# Antibody Fv mutants against a 4Fe-4S ferredoxin-type protein

The target is a 4Fe-4S ferredoxin-type domain-containing protein from the TACK group.

Target sequence: MIAYYGYADGSGEYYVAIDFDKCDGCGKCIKKCPQSALELITQFIDLEDKVVVSVSKENRKKIKYICSSCKPDISQPSCAEACDKEAISIIWKPS

Starting Fv, numbered sequentially along each chain: VH: QVQLKESGPGLVAPSQSLSITCTVSGFSHTSFNVSWIRQPPGKGLEWLGVITGAGLTFYNSAFLSRLSISKDNSKSQVFLKMNSLQTDDTAIYYCVRGMYSPSQVWGAGTTVTVSS VL: DVLMTQTPLSLPVSLGDQASISCRSSQSLQARSGSSDLEWYLQKPGQSPQLLIYKASNRASGVPDRFSGSGSGTDFTLKINRVEAEDLGLYYCFQDYAYYDTFGGGTKLEIK

Backbone model:
């Protein structure tokens, strides 16, 4: 189960992708995000509650502005770099 | 401009609790991490912990039993509380915004002396 | 916990000398991207620490190019090409790779 948080506009498509099956809820990506845009949530997955990372409710509609400097073709995003489980990644498809 | 100011008790007796307030001014509506660092007299820097914008905390394992970090977003304040003070807890205490970013901002620090 | 060992403890220099400070970690600080989560800080007398180098080798804004960082994994070096009086103070390495962060023990750069 993968959650996508992001936007699509004239510049391209940008998504923070979080694989809830791979996430172990450790929070390193939350610590390392320079905009502090992430949080822990409880998600119902495979018949049980699991603590996983998410884009904060406050920031979900602001990704265009909050993550503007975190495009992978420019630099390695801190959240993806911090995750040992490969659960969080950035997708950038420029127009 | 973002500025940080630590406000603490100055002098505290052994076995008592320490409370320090970090007030963040010039803060945008963007959430930030706030870290706590201390420096005992004539000694090195010691990382104590961090609180994220969402309120998740990470603590130095040596302090885990007696340290807590909390915040009040309505007042733009972050709090350090440390229980069971000893004389070797005498230090300058700093708060730092955005320590995991090159654009980090340090407070000037507040001196806490633990003495009878 | 990641142990950070700095050497030397004290580094006496003459102005204009090259200075070299070593930092070793008890485990690799290399992230999956290949970069190392190692920072260098300078604390001038009576001031708060200031960031010099991040991710082992990148100079922070406003830091003169006489400062350079190198190394990866467990072994890191800060070099100062021509020491100036404003460079004197305490130098710290810092890791933010692990769940808990740690500083090195510090190196005092001082005049002979």
């Amino acid at each position: 189960m993968i959650a996508y948080y992001g936007y699509a506009d004239g510049s391209g498509e940008y998504y923070v992708a979080i694989d809830f099956d791979k996430c172990d809820g450790c929070g390193k990506c939350i610590k390392k995000c320079p905009q502090s845009a992430l949080e822990l949530i409880t998600q119902f997955i495979d018949l049980e509650d699991k603590v996983v990372v998410s884009v904060s409710k406050e920031n979900r509609k602001k990704i265009k502005y909050i993550c503007s400097s975190c495009k992978p073709d420019i630099s390695q995003p801190s959240c993806a770099e911090a995750c040992d489980k490969e659960a969080i990644s950035i997708i950038w498809k420029p127009s | 401009q973002v500025q940080l100011k630590e406000s603490g008790p100055g002098l505290v007796a052994p076995s008592q609790s320490l409370s320090i307030t970090c007030t963040v001014s010039g803060f945008s509506h963007t959430s930030f991490n706030v870290s706590w660092i201390r420096q005992p007299p004539g000694k090195g820097l010691e990382w104590l912990g961090v609180i994220t914008g969402a309120g998740l905390t990470f603590y130095n394992s040596a302090f885990l039993s007696r340290l807590s970090i909390s915040k009040d977003n309505s007042k733009s304040q972050v709090f350090l509380k440390m229980n069971s003070l000893q004389t070797d807890d005498t230090a300058i205490y700093y708060c730092v915004r955005g320590m995991y970013s090159p654009s980090q901002v340090w407070g000037a620090g507040t001196t806490v002396t633990v003495s009878s | 916990d990641v142990l950070m060992t700095q050497t030397p403890l004290s580094l006496p220099v003459s102005l204009g000398d090259q200075a070299s400070i070593s930092c070793r970690s008890s485990q690799s600080l290399q992230a999956r991207s290949g970069s190392s989560d190692l920072e260098w800080y300078l604390q001038k007398p009576g001031q708060s620490p200031q960031l010099l180098i991040y991710k082992a080798s990148n100079r922070a804004s406003g830091v003169p190019d006489r400062f350079s960082g190198s190394g990866s994994g467990t072994d890191f070096t800060l070099k100062i090409n021509r020491v100036e009086a404003e460079d004197l103070g305490l130098y710290y390495c810092f890791q933010d790779y692990a769940y808990y962060d740690t500083f090195g023990g510090g190196t005092k750069l001082e005049i002979k």

All structures, and all gains, losses and ties in binding, are computed rather than measured.

## Heavy Y100F and heavy S101R

In the starting design, heavy Tyr100 lies against target Lys31 and Lys32, and heavy Ser101 grazes target Pro34. Predicted binding of this mutant is severely impaired, so the starting design remains the current lead. Arg101 rests on Pro34, but Phe100 loses Lys32. That loss may matter, as may adding positive charge near two lysines.

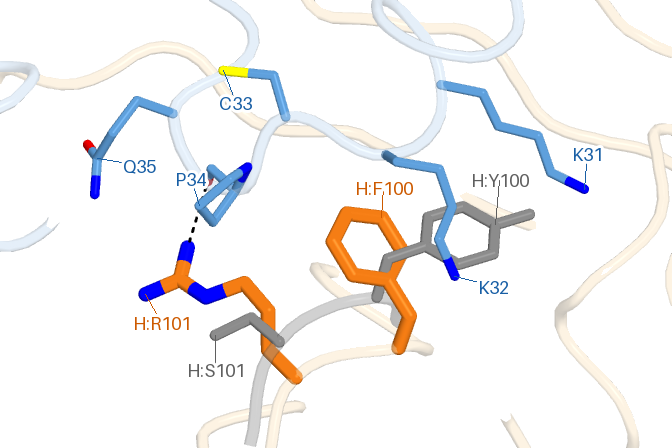
Heavy Y100F and S101R near target Lys31, Lys32 and Pro34, with old side chains gray, new ones orange and target residues blue. Each close-up shows one of several predicted models, with close polar atoms joined by dashes; a bond that most other predictions lack is treated as absent in the text.

## Heavy T52V and light R32K

Heavy Thr52 contacts target Ile30. Light Arg32 hydrogen-bonds to the backbone of target Ala80 and Cys83 and forms a salt bridge with Glu86. The computed effect on binding is unfavorable, and the mutant is dropped.

The new lysine keeps only the Ala80 bond, plausibly because it lacks arginine's branched set of donors. Val52 adds contact with target Lys31, but heavy Asn33, Val50 and Gly53 each lose an interaction, although Asn33 gains a bond to the target Cys33 backbone.

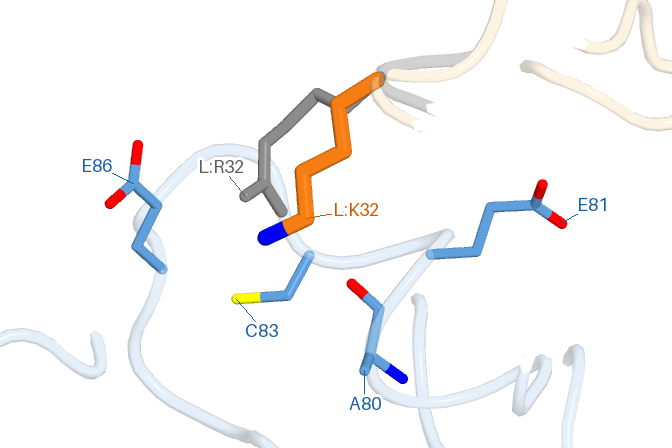
Light R32K with target Ala80, Cys83 and Glu86.

## Heavy F58L and light D96R

Heavy Phe58 covers target Gly27 and Lys31, while light Asp96 holds target Lys32 through a salt bridge and a backbone hydrogen bond. The mutant is expected to bind far more loosely than the current lead and is discarded. No reliable bound structure emerges, but arginine facing Lys32 would presumably replace attraction with repulsion.

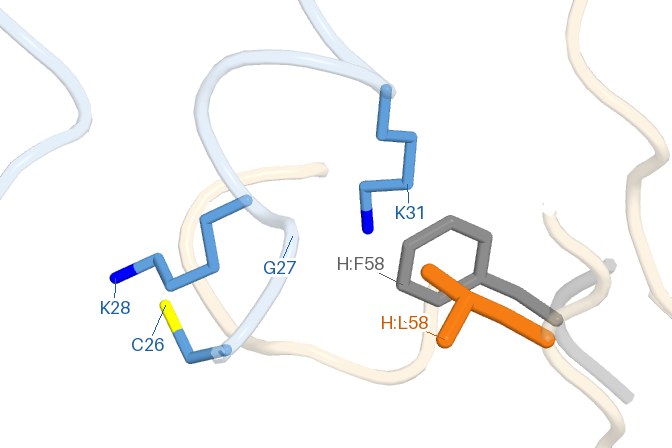
Heavy F58L with target Gly27 and Lys31.

## Heavy T52L and light D96W

These mutations replace heavy Thr52, beside target Ile30, and light Asp96, the partner of target Lys32. Modelled binding is greatly impaired, and neither is kept. Trp96 leans on Lys32 without pairing its charge. Leu52 reaches target Lys31, while heavy Asn33, Val50 and Gly53 lose the same interactions as with valine, suggesting that a hydrophobic residue here unsettles its neighbors.

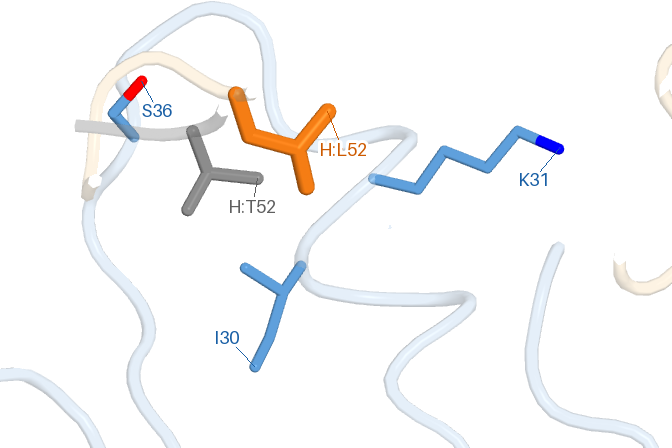
Heavy T52L with target Ile30, Lys31 and Ser36.

## Heavy Y100L and light Y99G

Heavy Tyr100 contacts target Lys31 and Lys32. Light Tyr99 sits against target Cys26 and Lys28, and its backbone bonds to Lys31. The prediction for binding is unfavorable, so the current lead stands. Leu100 retains both lysines, whereas Gly99 only brushes Lys31 and light Tyr97 loses its bond to Lys28. Glycine's missing side chain and added flexibility are the likelier cause.

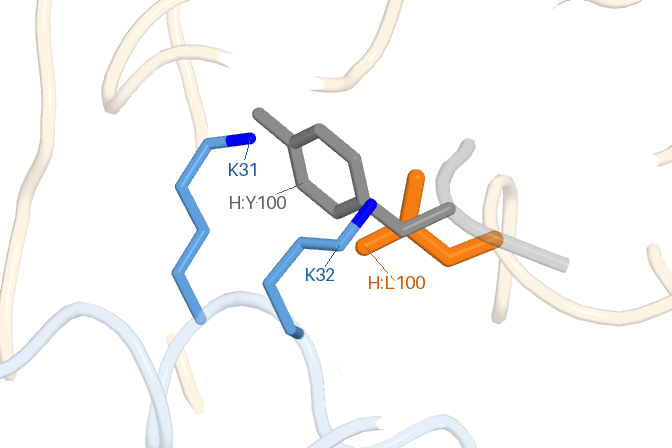
Heavy Y100L with target Lys31 and Lys32.

## Light S35N and light Y99L

Light Ser35 hydrogen-bonds to target Glu81, and light Tyr99 contacts target Cys26, Lys28 and Lys31. The mutant is predicted to bind more tightly and becomes the current lead, carrying both mutations forward. Asn35 preserves the Glu81 bond, and Leu99 keeps Lys28 and the backbone bond to Lys31 while giving up Cys26. These contacts do not explain the gain.

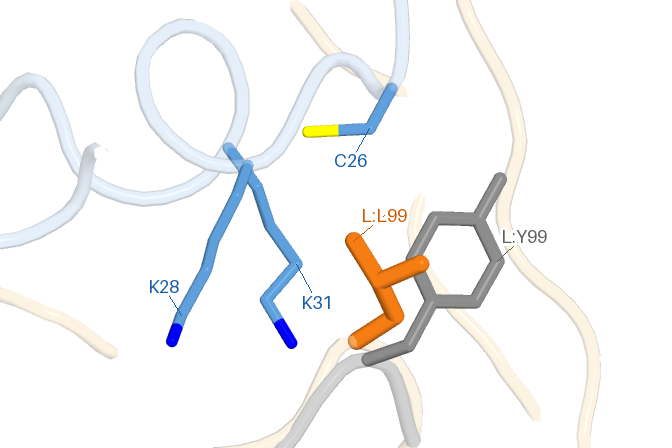
Light Y99L with target Cys26, Lys28 and Lys31.

## Light L99H and light Y100S

Light Leu99 rests on target Lys28 and bonds to Lys31, which light Tyr100 only skims. Computed binding is essentially unchanged, and the current lead is retained. His99 trades Lys28 for packing and a hydrogen bond at target Cys26, and heavy Ser101 settles against target Pro34. Light Ser100 remains peripheral. The exchanged contacts may be of similar value.

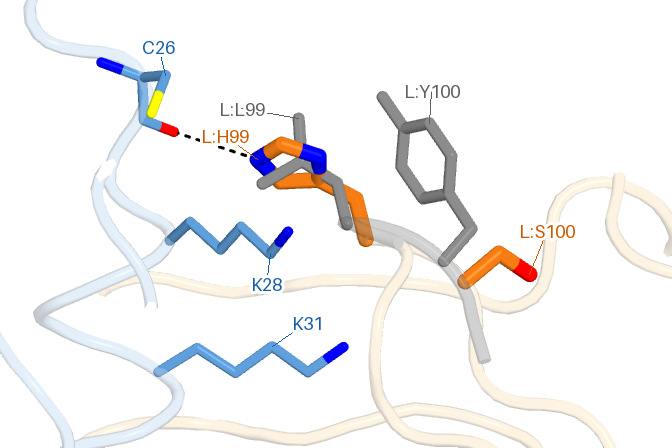
Light L99H and Y100S with target Cys26, Lys28 and Lys31.

## Light L99Y and light D101I

Light Leu99, next to target Lys28, reverts to tyrosine, and isoleucine replaces light Asp101, which forms a salt bridge with target Lys31. The predicted effect is strongly unfavorable, and both are rejected. The complex cannot be modelled with confidence. Since the starting design accommodates Tyr99, removing the acid that pairs with Lys31 is the more probable cause.

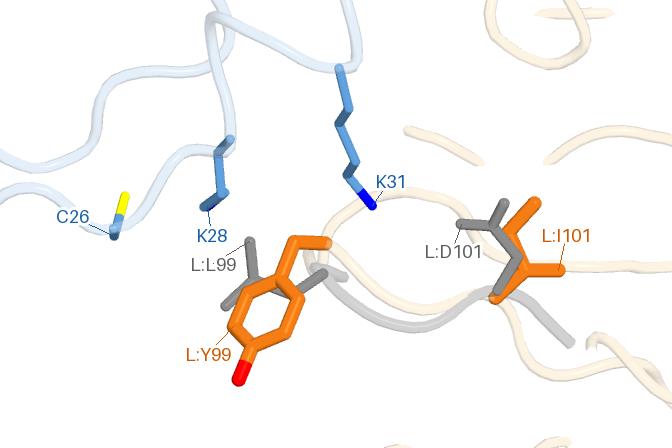
Light L99Y and D101I with target Cys26, Lys28 and Lys31.

## Heavy L56I and heavy Y100F

Heavy Leu56 spans target Ile30 and Leu40, and heavy Tyr100 spans target Lys31 and Lys32. Binding is expected to be much looser than for the current lead, which stays. Ile56, branching closer to the backbone, misses Leu40, and heavy Ala54 loses target Glu39. Phe100 again gives up Lys32, so thinner packing at either site could be responsible.

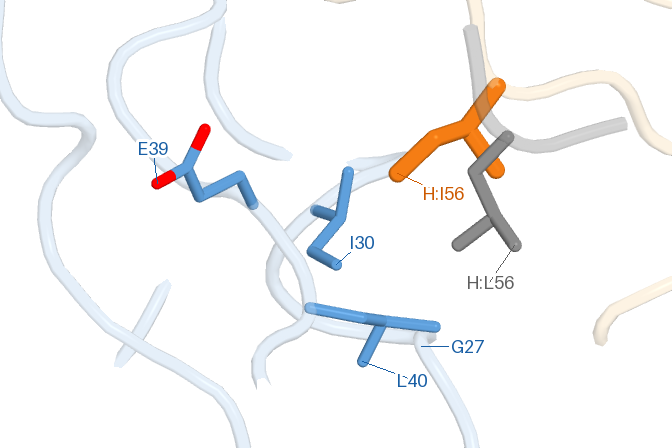
Heavy L56I with target Ile30, Glu39 and Leu40.

## Heavy V50G and heavy F58Y

Heavy Val50 and Phe58 both press on target Lys31, and Phe58 also covers target Gly27. Predicted binding is impaired, and the pair is set aside. Gly50 makes no stable contact, and Tyr58 keeps Lys31 but leaves Gly27. The mutant probably suffers from reduced nonpolar cover over this patch.

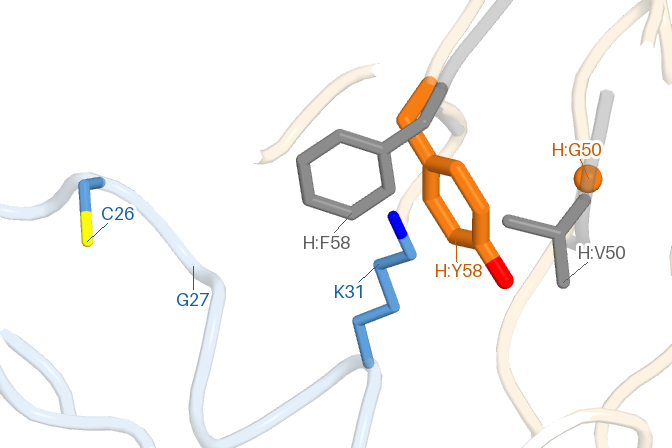
Heavy V50G and F58Y with target Gly27 and Lys31.

## Heavy F58E and light N35D

Heavy Phe58 lies over target Gly27 and Lys31, and light Asn35 hydrogen-bonds to target Glu81. The computed effect is strongly unfavorable, so neither mutation advances. Heavy Glu58 merely grazes target Cys26, heavy Leu56 loses target Leu40, and light Asp35 puts negative charge beside Glu81. Lost packing and repulsion may both contribute.

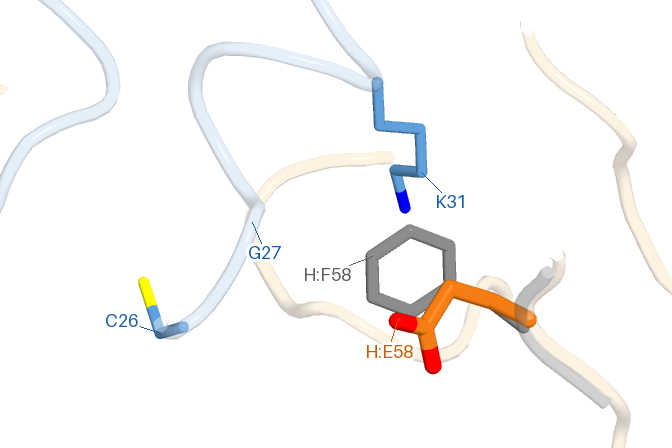
Heavy F58E with target Cys26, Gly27 and Lys31.

## Light N35Y and light D96W

Light Asn35 bonds to target Glu81, and light Asp96 pairs with target Lys32. This mutant is predicted to bind far more weakly than the current lead and is dropped.

Tyr35 hardly reaches Glu81, and light Lys55 loses its salt bridge there. Trp96 keeps the backbone bond to Lys32 and light Tyr97 adds another, but the charge pair and the heavy Tyr100 contact with Lys32 disappear. Bulky rings seem poor substitutes for these compact polar groups.

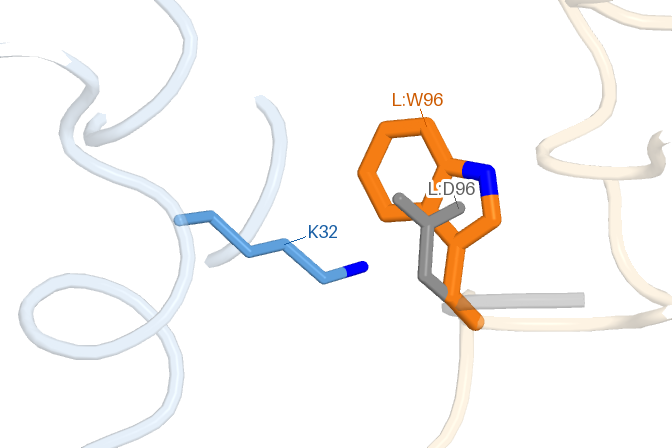
Light D96W with target Lys32.

## Heavy Y100V and light S33A

Heavy Tyr100 touches target Lys31 and Lys32. Light Ser33 lies against target Gln76 and Glu81 and hydrogen-bonds to the latter. Modelled binding is about the same, and the current lead is kept. Ala33 retains the packing without the bond, which appears dispensable. Val100 keeps Lys32 alone, the reverse of phenylalanine, hinting that Lys32 is this position's more valuable partner.

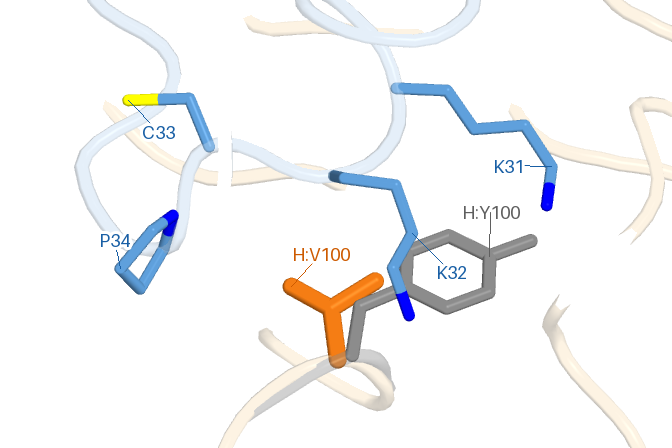
Heavy Y100V with target Lys31 and Lys32.

## Heavy A54S and light A31H

Heavy Ala54 contacts target Glu39, and light Ala31 contacts target Glu81. The predicted effect is favorable, and this mutant becomes the current lead. Both new residues preserve that packing and add a hydrogen bond to the target backbone, Ser54 at Leu38 and His31 at Glu81. These bonds plausibly supply the gain, though their shares cannot be separated.

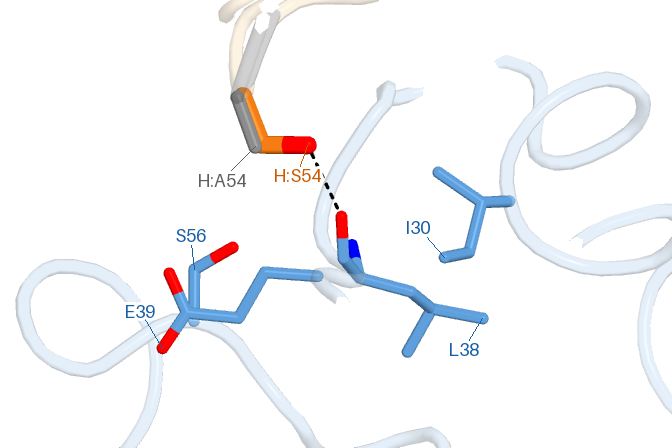
Heavy A54S with target Leu38 and Glu39.

## Light D96H and light L99Y

Light Asp96 forms a salt bridge with target Lys32, and light Leu99 contacts target Lys28 and Lys31. Expected binding is on par with the current lead, which is retained.

Tyr99 reproduces leucine's contacts. His96 packs against Lys32 and hydrogen-bonds to it through both backbone and side chain, which may compensate for the charge pair in a way tryptophan does not. Light Arg32 and Lys55 lose their salt bridges to target Glu86 and Glu81 without an evident net cost.

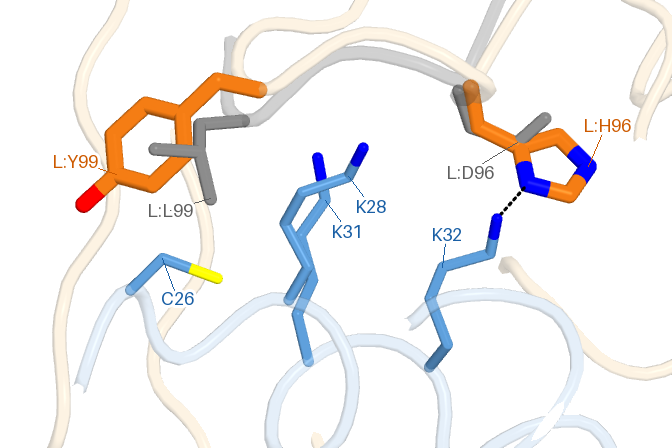
Light D96H and L99Y with target Lys28, Lys31 and Lys32.

## Heavy S54R and light K55D

Heavy Ser54 bonds to the target Leu38 backbone and touches Glu39, while light Lys55 pairs with target Glu81. Predicted binding is impaired, and the mutant is not adopted. Arg54 gains salt bridges to target Glu39 and Glu58 but forfeits the Leu38 bond. Asp55 makes no lasting contact, and light Asn35 loses its packing against Glu81. The new, probably exposed, charge pairs apparently fail to offset these losses.

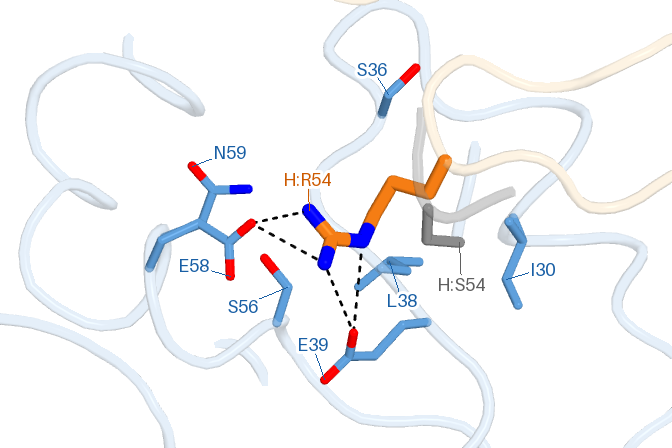
Heavy S54R with target Leu38, Glu39 and Glu58.

## Final design and target preferences

The best design carries heavy A54S and light A31H, S35N and Y99L. Its interface is modelled with confidence, and its predicted binding is far better than that of the starting design.

Final Fv: VH: QVQLKESGPGLVAPSQSLSITCTVSGFSHTSFNVSWIRQPPGKGLEWLGVITGSGLTFYNSAFLSRLSISKDNSKSQVFLKMNSLQTDDTAIYYCVRGMYSPSQVWGAGTTVTVSS VL: DVLMTQTPLSLPVSLGDQASISCRSSQSLQHRSGNSDLEWYLQKPGQSPQLLIYKASNRASGVPDRFSGSGSGTDFTLKINRVEAEDLGLYYCFQDYALYDTFGGGTKLEIK

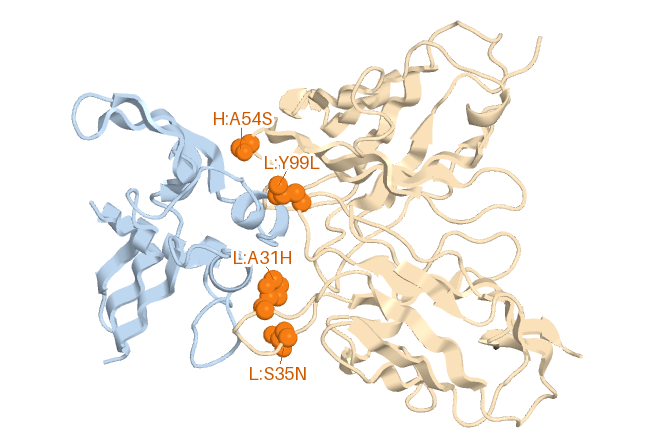
The final complex, with the target pale blue, the binder pale orange and side chains that differ from the start as orange spheres.

Because mutations come in pairs, preferences at single positions are inferences. The predictions favor enclosing target Lys31 and Lys32 with acids at light 96 and 101, with histidine tolerated at 96. They also favor nonpolar packing from heavy Val50, Leu56 and Phe58 across target Gly27, Ile30, Lys31 and Leu40. Heavy 100 appears to need a side chain that reaches Lys32, while light 99 accepts leucine, tyrosine or histidine.

Around target Glu81 and Glu86, the predictions favor hydrogen-bond donors and bases: light His31, Arg32, Asn35 and Lys55. Small polar residues suit heavy 52 and 54, beside target Ile30 and Leu38.

They disfavor like charges facing Lys32 or Glu81, removal of the light Asp101 charge, tryptophan at light 96, hydrophobic replacements at heavy 52, phenylalanine at heavy 100, and glycine where a side chain packs against the target.